# Side-chain replacements in a minibinder against a PIN domain-containing protein

The target was a PIN domain-containing protein from Cyanophyceae.

Target sequence, possibly a single domain: MRLVIDANILVAELIRQRGRELILDPIWELYMPEKQWEESCYELEKRINTMIKKGVFSPSTGQNLLQDSLKLAQTKVTLIPLKFYSDYQTIALTRIPRDPNDWQTVALALSLSASIWTQDQDFFGCGIAIWTTDTLISYLANEC

Starting binder sequence: QKLTKKEFEEALKEILAELGISEEDFEKDGSKYASKIFSLAPRKYPPEQIKQFFQFFFAEIEAQ

Predicted starting complex, target first:
């Protein structure tokens, strides 16, 4: 199944063991706009540093989690350069009037004929299949 | 790595032929055919080779 993964979802799932297991499943082809990669790396590091400050884990454990998570994401997620989906920008903007900043996710999904993996309500009703983490877990359970 | 550059070039030729795109037209501006190429390429490969195919394809377009 072809999925464009939302940057917020990627960061949230990489931090959790169950999320990393879900990302690793070979049933998914995972894609992301290349333009969102640096922001995703920044947000992942920021969340891990917050968890270290709150005492969830030691600085060394947090740093190992960050490095392992980035390596996993680089292995599983295919980054797509802007020029390969930019022609869909106008259509994508009409599909998400509540948050135009998400146009790249929609445009990439259109170019790949992919679904979107997100928890963001702004994608609901955009005319592309939307999968939440819970509905993907249910999908795997029914495929077994 | 499992997908070689030679295997990529052979697969791209087959995809272009299936889409009716001449090698000359592709070399002029291959990026305008990307959506059509994406629709065919992943169906031919296991997941890890799909990623490698896209990486070769992006490099091919940047060289144009």
């Amino acid at each position: 199944m072809r999925l464009v993964i939302d940057a917020n979802i990627l960061v949230a799932e990489l931090i959790r063991q169950r999320g990393r297991e879900l990302i690793l499943d070979p049933i998914w082809e995972l894609y992301m706009p290349e333009k969102q990669w640096e922001e995703s790396c920044y947000e992942l590091e920021k969340r891990i540093n917050t968890m270290i400050k709150k005492g969830v884990f030691s600085p060394s454990t947090g740093q190992n989690l960050l490095q392992d998570s980035l390596k996993l994401a680089q292995t599983k997620v295919t980054l797509i350069p802007l020029k390969f989906y930019s022609d869909y920008q106008t259509i994508a903007l009409t599909r998400i009037p509540r948050d135009p900043n998400d146009w790249q996710t929609v445009a990439l999904a259109l170019s790949l004929s992919a679904s979107i993996w997100t928890q963001d309500q702004d994608f609901f009703g955009c005319g592309i299949a939307i999968w939440t983490t819970d509905t993907l877990i249910s999908y795997l359970a029914n495929e077994c | 790595q499992k997908l070689t550059k030679k295997e990529f070039e052979e697969a791209l030729k087959e995809i272009l032929a299936e889409l009716g795109i001449s090698e000359e037209d592709f070399e002029k501006d291959g990026s305008k055919y990307a959506s059509k190429i994406f629709s065919l390429a992943p169906r031919k490969y296991p997941p890890e080779q799909i990623k490698q195919f896209f990486q070769f394809f992006f490099a091919e377009i940047e060289a144009q």

All structures and binding effects described here were predicted by computation, not measured.

## Mutant 1: F57->L

Carrying F57->L, the binder was predicted to bind about as well as the starting design, which remained the template. Leucine lay against the target's F84 as phenylalanine had, suggesting that this position in binder helix 4 did not need an aromatic ring.

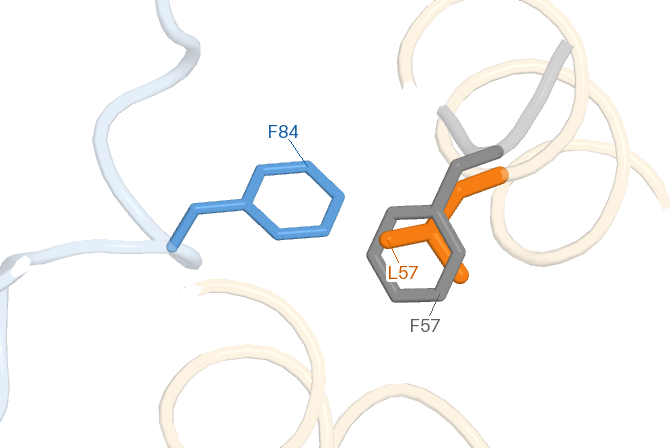
F57->L beside target F84, with the old side chain in gray, the new one in orange and the target in blue. Throughout, dashed lines are the polar contacts of just the one model drawn; the discussion ignores those that don't recur across predictions.

## Mutant 2: F58->N

In this binder, F58->N greatly reduced predicted binding and was not kept. F58, in helix 4, had covered the target's I80, P81 and F84, and with asparagine no reliable complex could be modelled. A small amide was presumably a poor substitute on that nonpolar patch, at least in this sequence background.

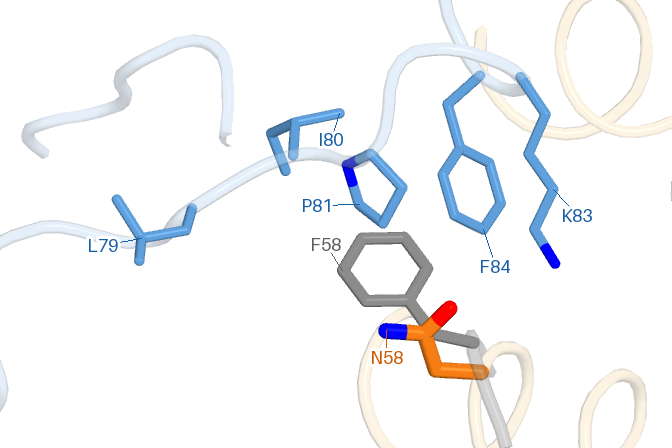
F58->N with target L79, I80, P81, K83 and F84.

## Mutant 3: Y45->L, E48->K and F58->N

Upon Y45->L, E48->K and F58->N, the complex was predicted to form far more readily, and this mutant became the template. The binder shifted on the target: its A34 met target K83, its S35 made a backbone-to-backbone hydrogen bond with the same residue, and its N58 rested on target F84 alone.

Binder loop position 45 had no lasting contact before or after. K48, unlike the glutamate it replaced, made a backbone hydrogen bond to target E29, and a positive charge plausibly suited this acidic neighbour better. Since F58->N alone had been harmful, one or both of its companions probably changed the balance, but their contributions were not separated.

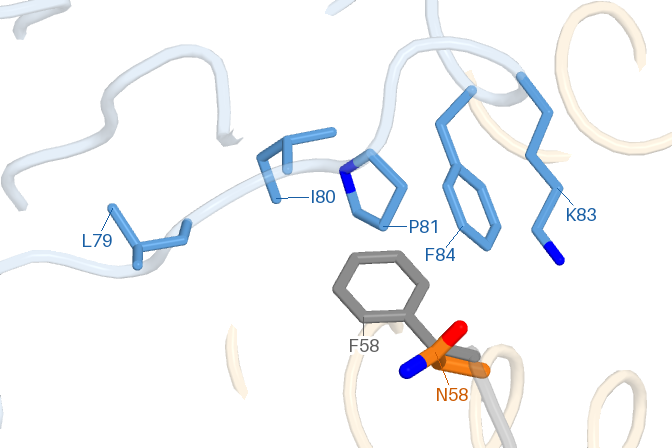
F58->N in the triple mutant, with target L79, I80, P81, K83 and F84.

## Mutant 4: I50->K

The complex bearing I50->K was predicted to be much looser than that of the template, which was retained. I50, in helix 4, had only grazed the target's R2, Y31 and L112, and the mutant could not be placed with confidence. Such faint contacts explained little, although a positive charge near R2 or disturbed packing within the binder could have been responsible.

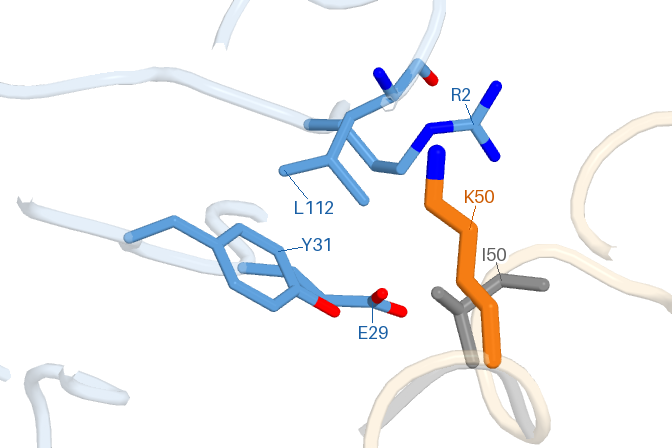
I50->K laid onto the template's pose, with target R2, E29, Y31 and L112.

## Mutant 5: P42->A

With P42->A, the binder was predicted to bind far more readily and became the new template. Alanine preserved the contact with target L112 and added a backbone hydrogen bond to target R2. Nearby in binder helix 3, S39 gained a hydrogen bond to target Y88, and R43 bonded to the backbone of target L110 and S111. Proline lacks an amide hydrogen and strains a helix, so its removal may have let this segment settle against the target.

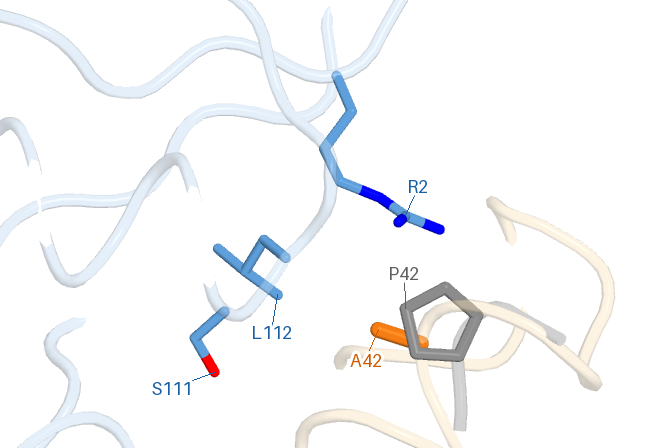
P42->A with target R2, S111 and L112.

## Mutant 6: A34->F

In this binder, A34->F sharply reduced predicted binding and was set aside. From helix 3, phenylalanine touched the same target residues as alanine, K83 and F84, and contacts gained elsewhere did not compensate. The ring may have crowded a place where the two proteins approached closely.

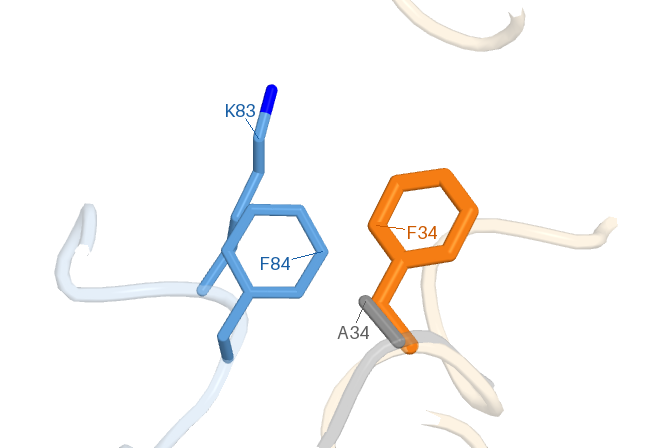
A34->F with target K83 and F84.

## Mutant 7: F54->I

Upon F54->I, the modelled complex formed less readily, so the template kept F54. This ring in helix 4 had spanned the target's T78, I80, P81 and F84, whereas isoleucine reached only P81 and F84. Some packing along binder helix 3 was lost as well. Hydrophobicity alone appeared insufficient at this position.

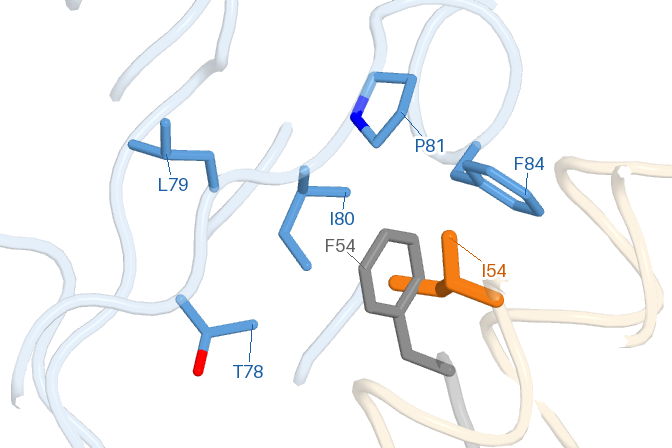
F54->I with target T78, L79, I80, P81 and F84.

## Mutant 8: A34->W

The complex bearing A34->W was expected to be far looser, and the template was unchanged. Tryptophan still lay against target K83 and F84, but the binder's adjacent S35 exchanged its hydrogen bonds to the backbone of target K83 and D87 for bonding to that of F84. As with phenylalanine, the likely difficulty was too much bulk.

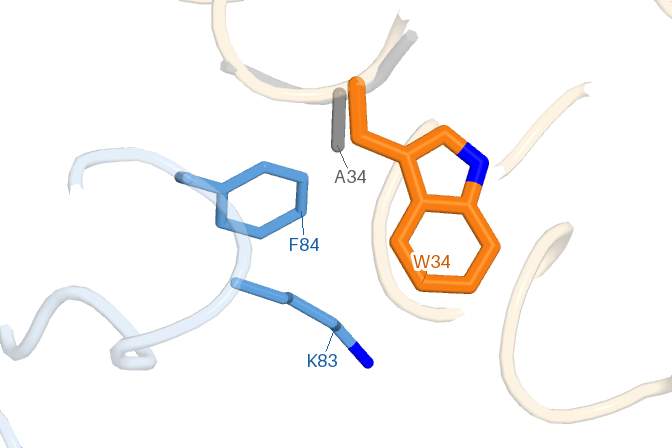
A34->W with target K83 and F84.

## Mutant 9: S35->Y, R43->M and K51->S

Carrying S35->Y, R43->M and K51->S, the binder was predicted to bind far less readily and was not taken forward. Each original residue had hydrogen-bonded to the target's backbone: S35 at K83 and D87, R43 at L110 and S111, and K51 at T75. No dependable arrangement emerged for the mutant. Tyrosine's bulk, methionine's lack of side-chain donors or serine's short reach could each have contributed.

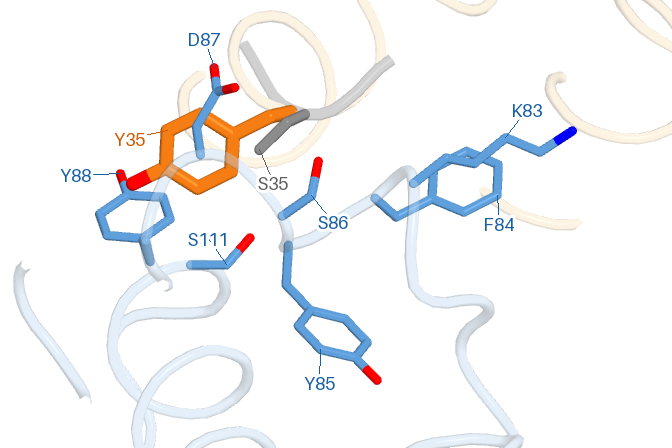
S35->Y laid onto the template's pose, with target K83 through Y88 and S111.

## Mutant 10: F54->V

In this binder, F54->V reduced predicted binding and was not kept. Valine held on to target F84 but lost T78, I80 and P81. Like isoleucine, it branches at the beta carbon, and bulk so near the backbone may have been poorly placed for this surface.

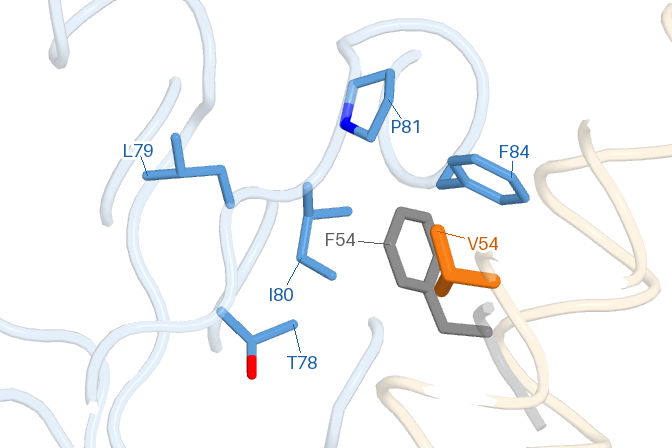
F54->V with target T78, L79, I80, P81 and F84.

## Mutant 11: S39->A, F57->L and N58->Q

Upon S39->A, F57->L and N58->Q, the complex was predicted to form about as readily as before, and the template stood. Binder A39 still lay against target Y88, though without serine's hydrogen bond, while binder L57 and Q58 both stayed on target F84. The hydroxyl at position 39 seemed dispensable, unless the other replacements masked its loss.

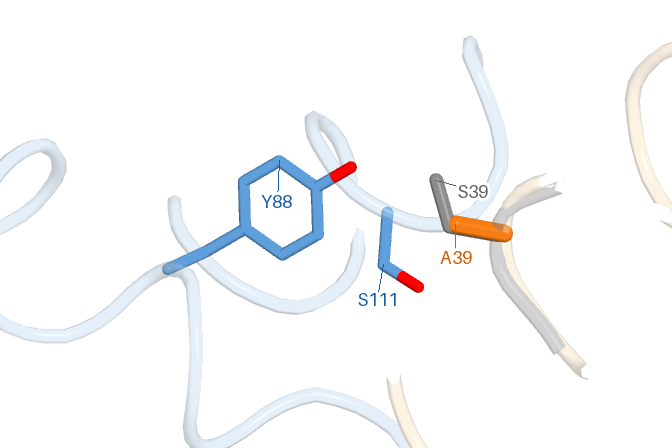
S39->A with target Y88 and S111.

## Mutant 12: S35->Y, K36->N and S39->V

The complex bearing S35->Y, K36->N and S39->V was computed to be far looser, and none of these replacements was retained. In the template, S35 had nestled against target F84 and D87, K36 had brushed D87, and S39 had hydrogen-bonded to target Y88. The mutant's placement was uncertain. S35->Y, shared with mutant 9, was a reasonable suspect in so close a fit, but it was never tested alone.

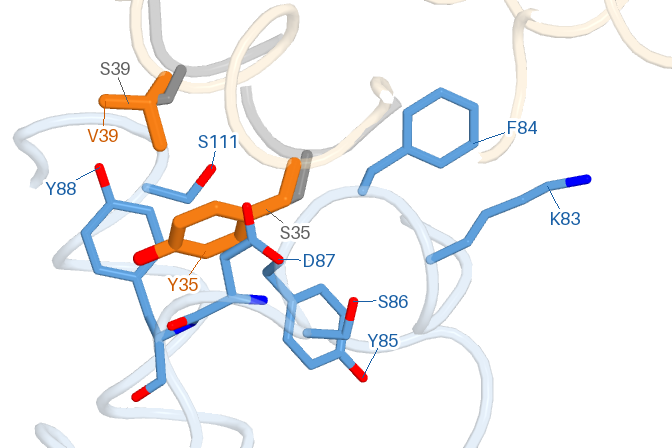
S35->Y and S39->V laid onto the template's pose, with target K83 through Y88 and S111.

## Mutant 13: F54->M

With F54->M, the binder was predicted to bind much as before, leaving the template in place. Methionine maintained contact with target I80 and F84 while giving up T78 and P81, and binder N58 gained a hydrogen bond to target K83. A flexible, unbranched chain may have adapted to the patch better than isoleucine or valine.

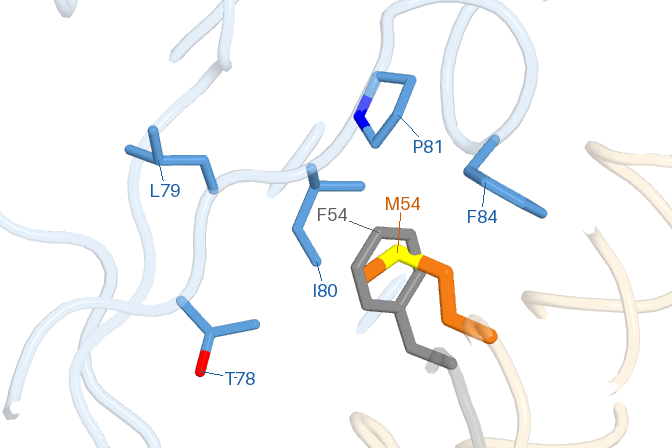
F54->M with target T78, L79, I80, P81 and F84.

## Mutant 14: F54->P

In this binder, F54->P left predicted binding essentially unaltered and was not adopted. Proline touched only target P81 and F84, just as the less favorable isoleucine had, so these contacts did not explain the result. It was also surprising for a residue that usually disrupts helices. New hydrogen bonds from binder S35 and S39 to the target's backbone may have offset the losses.

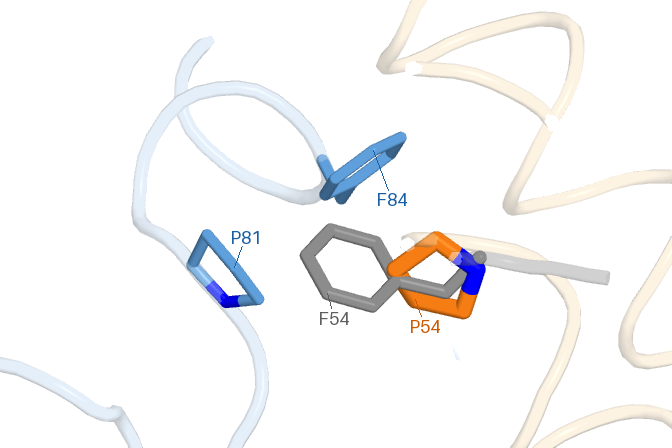
F54->P with the template laid onto the mutant's pose, beside target P81 and F84.

## Mutant 15: F38->L

Upon F38->L, the modelled complex formed less readily, and the template kept F38. From helix 3, the ring had bridged the target's I80, F84 and L112. Leucine retained F84 and L112 but lost I80, suggesting that this hydrophobic surface called for the larger side chain.

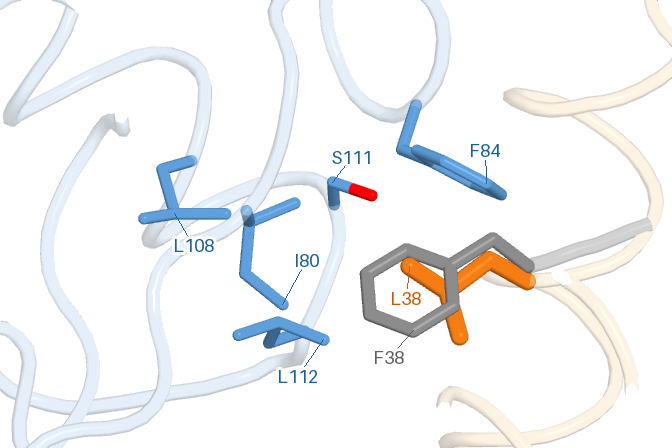
F38->L with target I80, F84, L108, S111 and L112.

## Mutant 16: P47->S

The complex bearing P47->S was predicted to be tighter, and this mutant became the template. Proline, early in helix 4, had merely skimmed target R2 and E29, whereas serine lay against R2 and hydrogen-bonded to it. Around it, binder L45 gained a backbone hydrogen bond to R2, binder K48 formed a salt bridge with E29, and binder I50 settled on target Y31. A small polar residue apparently let this region engage the charged surface more closely.

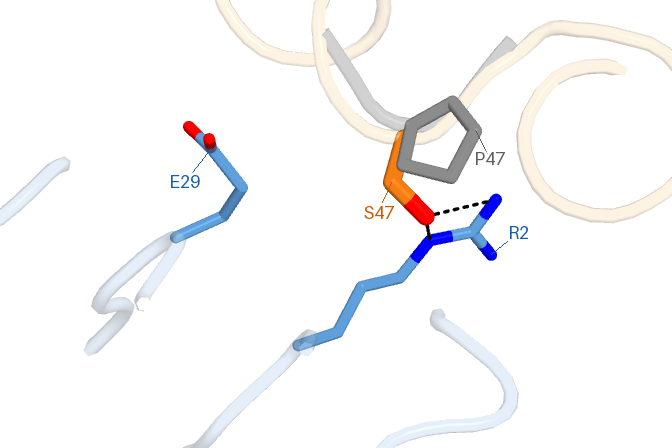
P47->S with target R2 and E29.

## Mutant 17: S39->T, F54->D and I61->L

Carrying S39->T, F54->D and I61->L, the binder was predicted to bind far less readily, and the template was retained. S39 had contacted target Y88 and S111, F54 had covered the patch around target I80, and I61 had rested on target F84. The mutant yielded no trustworthy bound structure. A carboxylate on a largely nonpolar surface seemed the likeliest cause, though the two conservative replacements could not be excluded.

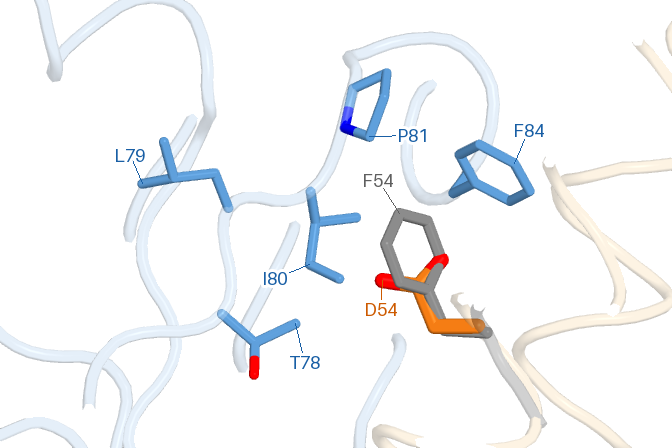
F54->D laid onto the template's pose, with target T78, L79, I80, P81 and F84.

## The final template

The best design was mutant 16, which combined P42->A, Y45->L, P47->S, E48->K and F58->N. It was predicted to bind far better than the starting design, and its interface was modelled with confidence.

Final binder sequence: QKLTKKEFEEALKEILAELGISEEDFEKDGSKYASKIFSLAARKLPSKQIKQFFQFFNAEIEAQ

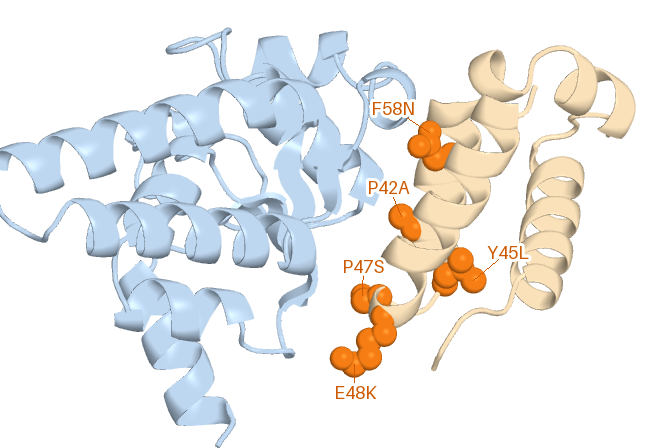
The whole final complex, with the target in pale blue, the binder in pale orange and the side chains that differ from the start as orange spheres.

## What the target wanted from a binder

The predictions favored two helices gathered around the target's F84 and the nonpolar surface at I80, P81 and L112. Binder F38 and F54 covered much of this surface, while F57, N58 and I61 also met F84. Position 38 preferred phenylalanine to leucine, whereas 57 accepted either. Position 54 tolerated methionine and even proline, but fared worse with beta-branched isoleucine or valine. Asparagine at 58 was accommodated only in the company of L45 and K48.

Around this core, the predictions favored small binder residues, with alanine at 34 and 42 and serine at 47 and probably 35. Polar contacts completed the interface: binder S35, R43 and K51 bonded to the target's backbone, S47 and the backbone at 42 and 45 engaged target R2, and K36 and K48 paired with target D87 and E29, respectively. The features to avoid were large aromatics at 34, proline at 42 or 47 and lysine at 50, along with, less certainly, tyrosine at 35 and aspartate at 54.